Q: What is the target, and where is the site?

A: It is 3-hydroxyacyl-[acyl-carrier-protein] dehydratase from Eubacteriales, an enzyme of fatty acid synthesis. The site spans several strands, a short loop and the C-terminal tail.

Q: The target sequence is: MLNKEQIMEILPHRPPMLLVDEILEMDEEHAVGTLHLTGDEFFFQGHFPGNPIMPAVFRLEALAQVGGVALLSIPEFKGKTAVYTGIDKAKFRAMAKPGDTLRLEVRFVKRRGPMAVAEGVAWVGDQKAAEAEIKCMVIMD

The starting binder, a 112-residue nanobody, is: EVQLVESGGGLVQAGGSLRLSCVASGIAVELYAIAWYRQPPGNERDWVATIWADLINYADSVKGRFTVSRDNAKNTLYLQMNSLEPEDTATYYCWDLYDDIWGQGTLVTVSS

Predicted starting complex, target first:
């Protein structure tokens, strides 16, 4: 289990772009994290007045950060930056709102050196607030 | 239909040079993330280099010796391999990240 301070030792992301609160479990093939939505997050500003709904793209970003913790915990990739190369098959079956906690599940289906493909699912309760296939690459110096 | 065809492998003496080609069809190489891998005899495939947009990544074992380039008019990636060592002996493959497609491979043998 990793707290936000430990996550920042692995990820280059910082507030307000660092979204993930905790990593509950991880290994080289999967990770599970959480994000509790307080309603004070920057992405609720203007989205939407009187009707705060987490933008879908930030649900995908939260999944990518969970996957990034696992990926950048690998010794070869420690201290490096991961970037998206693609996102496929994105679907959003439920909304996420202030007071919700997202369970962020990421499983690597393919990793070939610094290039990886992961399946991600963001849960609010038993509903899929996001699912997608995320393709990324670690920038090697 | 996406296809990748490697060529240019062969037998070369240690210290020598060789240029491999990866000819693509069904995709435009300048718009894709494509990587070179190699499989030494009896071993797993190891990552060698990747080209994506303006970024080129190299494995530490080949930095300074190998160079990736593109010829967009021929829809071809090249792997220029210099200062070859016997440890570079492998079948070399190109791989298309987006479609998860491998080429058939081209064998490079570096004699001591």
């Amino acid at each position: 289990m990793l707290n936000k301070e430990q996550i920042m030792e692995i990820l280059p992301h910082r507030p307000p772009m660092l979204l993930v609160d905790e990593i509950l479990e991880m290994d080289e093939e999967h990770a599970v994290g959480t994000l509790h939505l307080t309603g004070d997050e920057f992405f609720f500003q203007g989205h939407f007045p009187g009707n705060p709904i987490m933008p879908a793209v930030f649900r995908l970003e939260a999944l990518a950060q969970v996957g990034g913790v696992a990926l950048l915990s690998i010794p070869e990739f420690k201290g490096k930056t991961a970037v998206y190369t693609g996102i496929d098959k994105a679907k959003f079956r439920a909304m996420a709102k202030p007071g919700d906690t997202l369970r962020l599940e990421v499983r690597f289906v393919k990793r070939r050196g610094p290039m990886a493909v992961a399946e991600g699912v963001a849960w609010v309760g038993d509903q899929k607030a996001a699912e997608a296939e995320i393709k990324c690459m670690v920038i090697m110096d | 239909e996406v296809q990748l065809v490697e060529s240019g492998g062969g037998l070369v003496q240690a210290g020598g040079s060789l240029r491999l080609s990866c000819v693509a069809s069904g995709i435009a190489v300048e718009l894709y993330a494509i990587a070179w891998y190699r499989q030494p005899p009896g071993n797993e495939r190891d990552w060698v280099a990747t080209i994506w947009a303006d970024l080129i990544n190299y494995a530490d074992s080949v930095k300074g010796r190998f160079t990736v380039s593109r010829d967009n008019a021929k829809n071809t990636l090249y792997l220029q391999m210099n200062s070859l060592e016997p440890e570079d002996t492998a079948t070399y493959y190109c791989w298309d990240l987006y479609d998860d497609i491998w080429g058939q491979g081209t064998l490079v043998t570096v004699s001591s």

How should I read the results?

A: All structures and outcomes are computed rather than measured, with each effect based on how a structure prediction model rates the interface. Numbering runs sequentially along each chain, without an antibody scheme. Each mutant is made from the incumbent, the best design so far, and compared with it.

Q: What does Y98L, in the binder's CDR3, do?

A: It ranks lower, so the starting design stays. Leucine removes an aromatic ring and a hydroxyl, but the model cannot place either design reliably on the target, so no contact explains the drop.

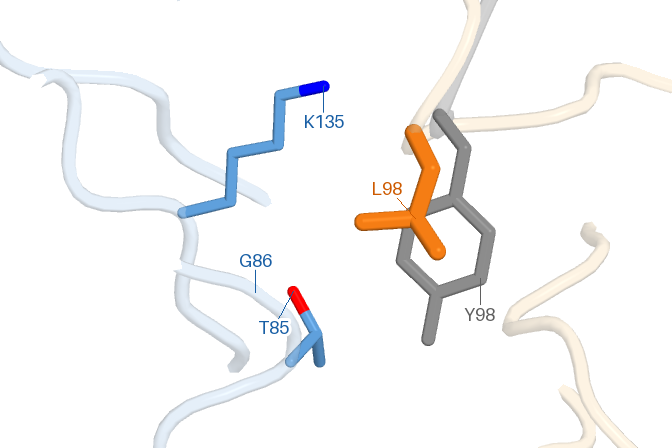
Y98L is shown with target T85, G86 and K135, the old side chain in gray, the new one in orange and target residues in blue. Dashes in these pictures mark polar contacts in a single prediction; the description keeps to bonds found in a majority of the models.

Q: And W95Q, also in CDR3?

A: This mutant is less likely to bind, by the model, and is dropped. A large aromatic side chain becomes a smaller polar one, but with the binding geometry still uncertain, the cause is unclear.

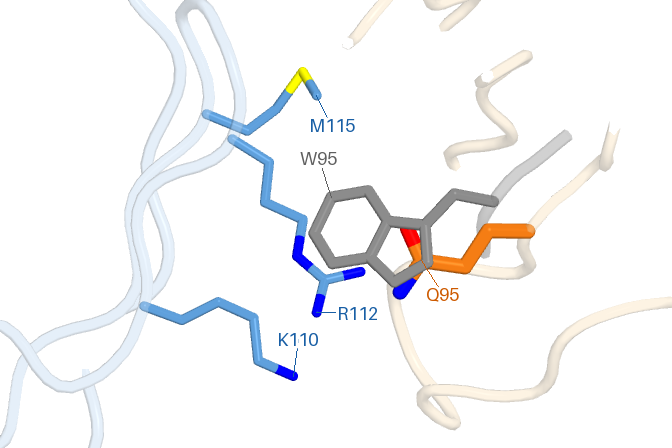
W95Q is shown with target K110, R112 and M115.

Q: What about L97M, in the same loop?

A: It is predicted to strengthen binding greatly, and the mutant becomes the incumbent. The model now settles on an arrangement, with binder M97 against target M115 and K135. Unbranched, flexible methionine may fit between those long side chains better than leucine does.

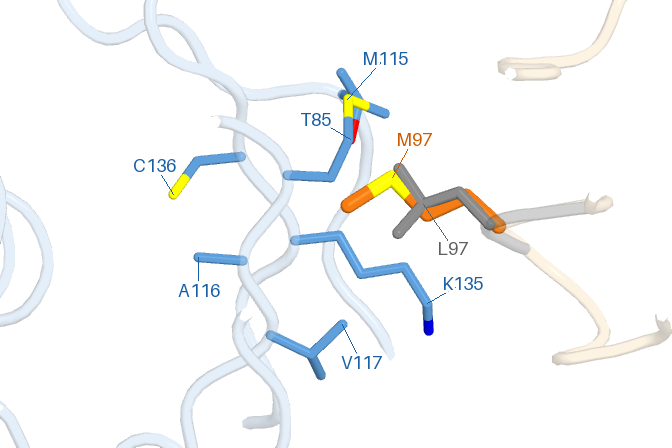
L97M is shown with target T85, M115, A116, V117, K135 and C136.

Q: How does Y58R, in CDR2, fare?

A: Predicted affinity is higher, and the change is kept. The tyrosine only grazes target M140, whereas arginine rests against D141, the target's terminal residue, forming a salt bridge with it and adding a hydrogen bond through its own backbone. Binder N57 and K63 also gain contacts with that aspartate, while binder L55 leaves target I139. A positive charge probably helps secure the acidic tail.

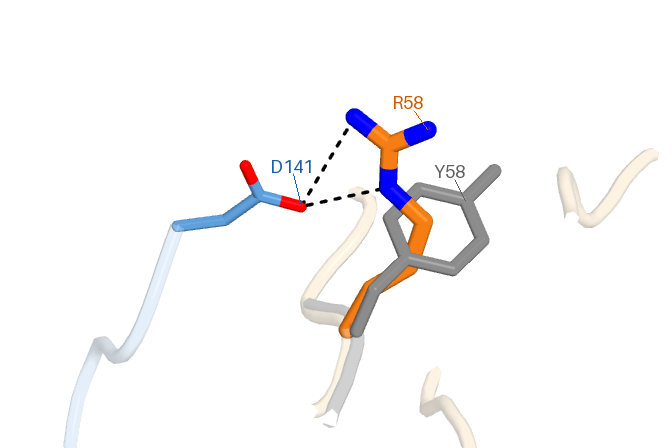
Y58R is shown beside target D141.

Q: What happens with D100E, in CDR3?

A: It is predicted to destabilize the complex severely, so aspartate stays. Binder D100 forms salt bridges with target K110 and R112. Glutamate keeps the first but trades R112 for target K135 and approaches the negative charge of target E133. Binder R58 also stops packing against target D141. The extra methylene seems to carry the charge to a less suitable spot.

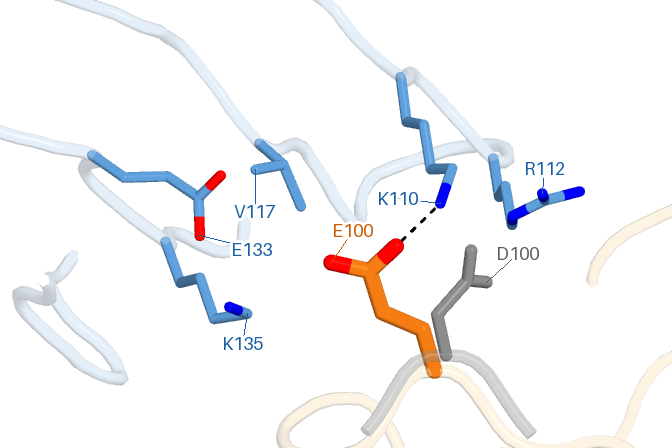
D100E is shown with target K110, R112, V117, E133 and K135.

Q: And W52F, in CDR2?

A: The mutant ranks higher and takes over as incumbent. Tryptophan lies against target V83, T85 and M137, and phenylalanine keeps the latter two. Meanwhile binder A33 gains contact with target T85, and binder W95 with target K110. The smaller ring may let the surrounding surface sit closer.

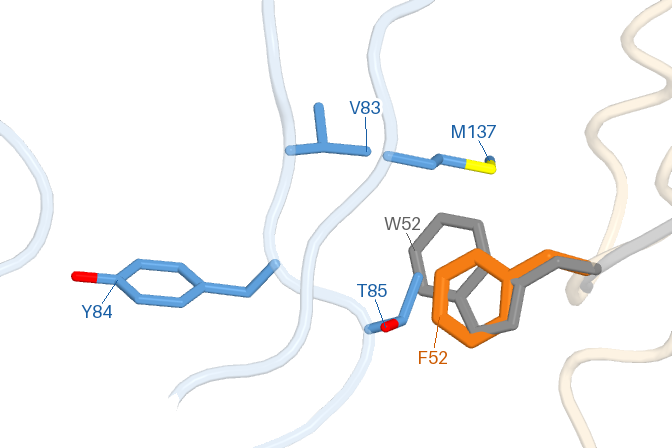
W52F is shown with target V83, Y84, T85 and M137.

Q: What does I56L do in that loop?

A: Predicted affinity is about the same, and the incumbent stands. Either isomer merely brushes target D141, so the position of the branch probably matters little.

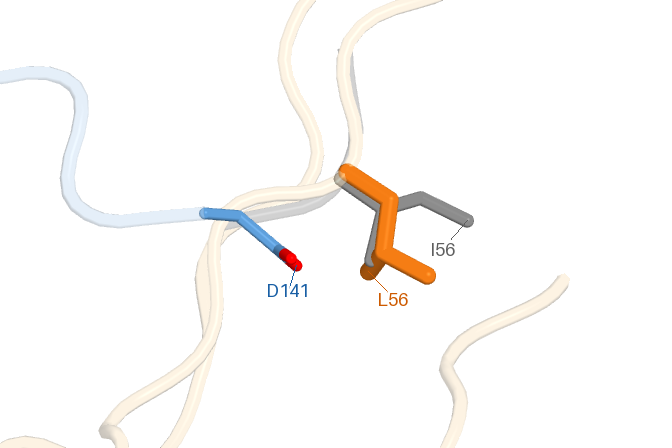
I56L is shown beside target D141.

Q: What about its neighbor, with N57H?

A: That change is predicted to weaken binding sharply and is discarded. Binder N57 hydrogen-bonds to the backbone of target V138, M140 and D141 and lies against I139 and M140. Histidine touches target M137, M140 and D141, but loses the D141 hydrogen bond and the I139 contact. Binder T50 and R58 also lose their packing against target M137 and D141, respectively. The ring may be too bulky to follow the tail closely.

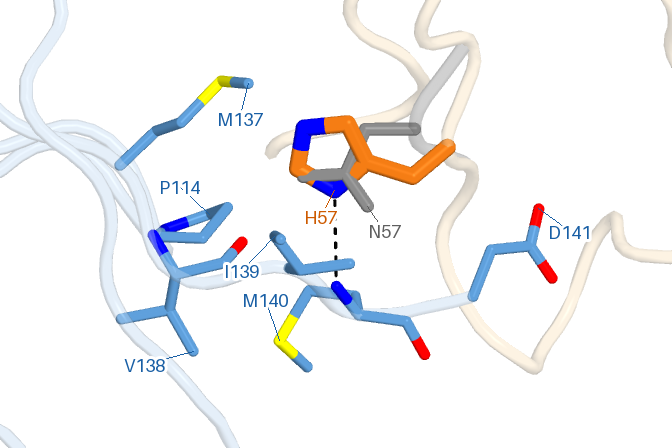
N57H is shown with target P114 and the stretch from M137 to D141.

Q: How does A33V, in CDR1, compare?

A: It ranks about level with the incumbent, so alanine remains. Both residues touch target T85, and valine's extra methyl groups find no new partner.

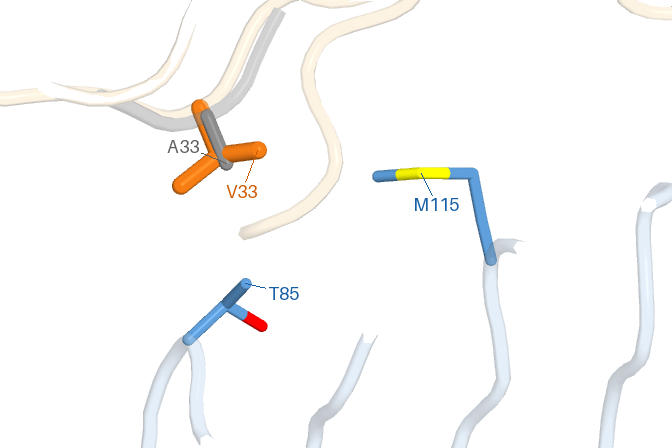
A33V is shown with target T85 and M115.

Q: And Y98T, in CDR3?

A: Predicted affinity is far lower, so tyrosine is retained. Binder Y98 rests against target T85 and hydrogen-bonds to its backbone. Threonine instead makes a backbone hydrogen bond to target K135, and binder M97 also loses a contact with target T85. Tyrosine's reach probably holds the loop against that strand, which would also fit the earlier drop with leucine.

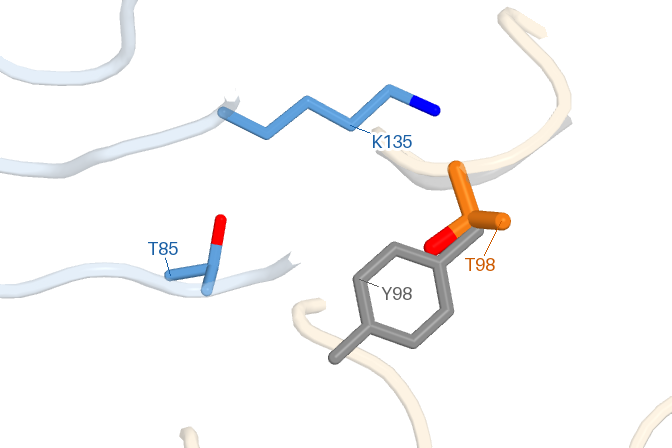
Y98T is shown with target T85 and K135.

Q: What comes of D99N, next along the loop?

A: Predicted binding is essentially unchanged, and the change is not kept. Neither residue has a lasting contact with the target, which may be why this charge is dispensable.

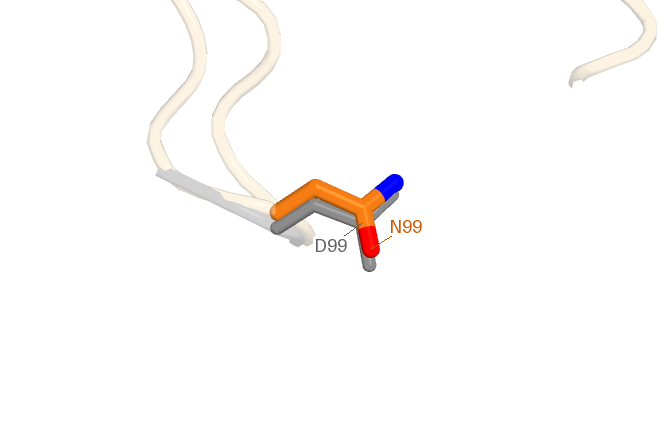
D99N is shown with no target residue close enough to draw.

Q: What about N57D, in CDR2?

A: The mutant is about as likely to bind, by the model, and asparagine stays. Aspartate keeps the hydrogen bonds to the backbone of target M140 and D141 and the I139 contact, but loses the V138 bond and puts like charge near D141. Binder K63 gains a salt bridge to that residue while losing its bond to target M140, and binder R58 gives up some contact with target D141. These shifts may cancel. Set beside histidine, this suggests that size matters more than charge here.

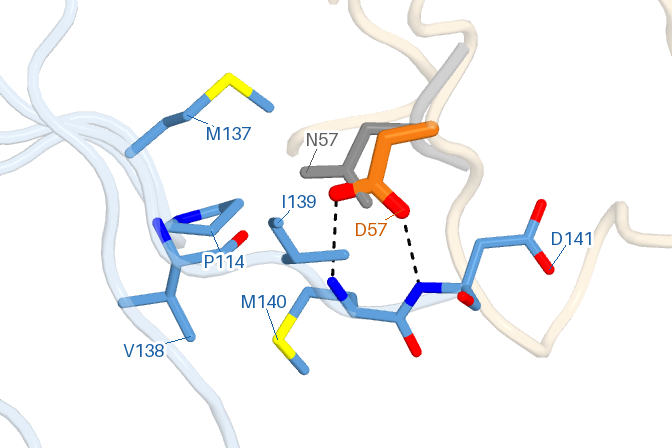
N57D is shown with target P114 and the stretch from M137 to D141.

Q: And I56V, in the same loop?

A: The ranking hardly moves, so the incumbent holds. Valine, like isoleucine and leucine, only skims target D141, as expected of a peripheral position.

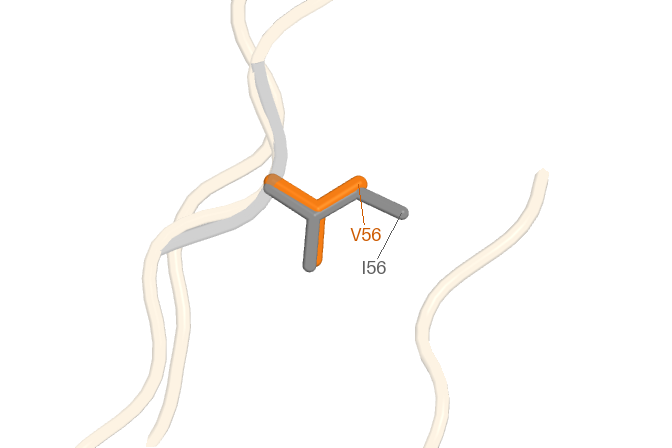
I56V is shown with no target residue near enough to draw.

Q: How does T50F, also in CDR2, turn out?

A: It is predicted to destabilize the complex and is set aside. Both side chains meet target M115 and M137. Elsewhere, binder A35 gains contact with target M115 and binder Y98 a backbone hydrogen bond to target K135, but binder A33 loses target T85. The ring may shift the fit, though the contacts alone do not explain the loss.

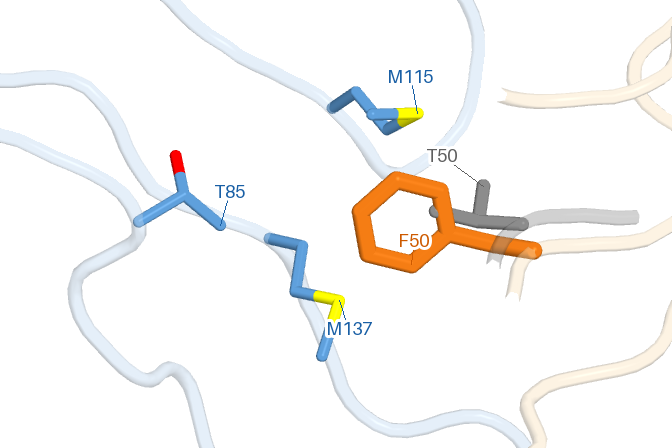
T50F is shown with target T85, M115 and M137.

Q: What does D100F do in CDR3?

A: This mutant ranks far lower and is not carried forward. Phenylalanine lies against target K110, V117 and K135 but forfeits the salt bridges to K110 and R112. New links from binder K63 to target D141 and from binder Y98 to target K135 do not make up the difference. Since glutamate also loses target R112, a precisely placed negative charge appears important.

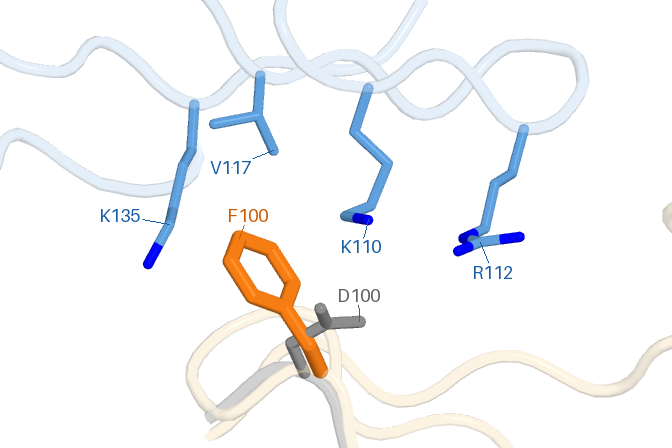
D100F is shown with target K110, R112, V117 and K135.

Q: Which design is best overall?

A: The one carrying L97M, Y58R and W52F, which ranks far higher than the start and has a confidently modelled interface. Its sequence is: EVQLVESGGGLVQAGGSLRLSCVASGIAVELYAIAWYRQPPGNERDWVATIFADLINRADSVKGRFTVSRDNAKNTLYLQMNSLEPEDTATYYCWDMYDDIWGQGTLVTVSS

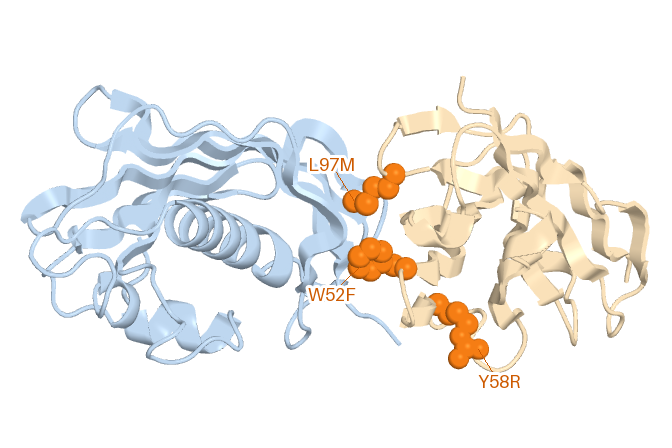
The whole final complex is shown with the target in pale blue, the binder in pale orange and the side chains changed by W52F, Y58R and L97M as orange spheres.

Q: So what does this target want from a binder?

A: The predictions favor close packing around target T85, M115 and M137, flanked by complementary charges. For the packing, the binder does best with flexible methionine at 97, tyrosine at 98, phenylalanine rather than tryptophan at 52 and compact threonine at 50.

On one flank, target K110 and R112 pair with the short acidic side chain of binder D100, while the binder's aromatic Y37, W95 and W102 gather around that arginine. On the other, the target's tail suits a small hydrogen-bonding residue at binder position 57, asparagine or aspartate, and arginine at 58 to meet target D141.

Binder positions 33, 56 and 99 tolerate the conservative changes tried, without gain. The predictions argue against bulky rings at binder positions 50 and 57, giving up the aromatics at 95 and 98, and lengthening or removing the acid at 100.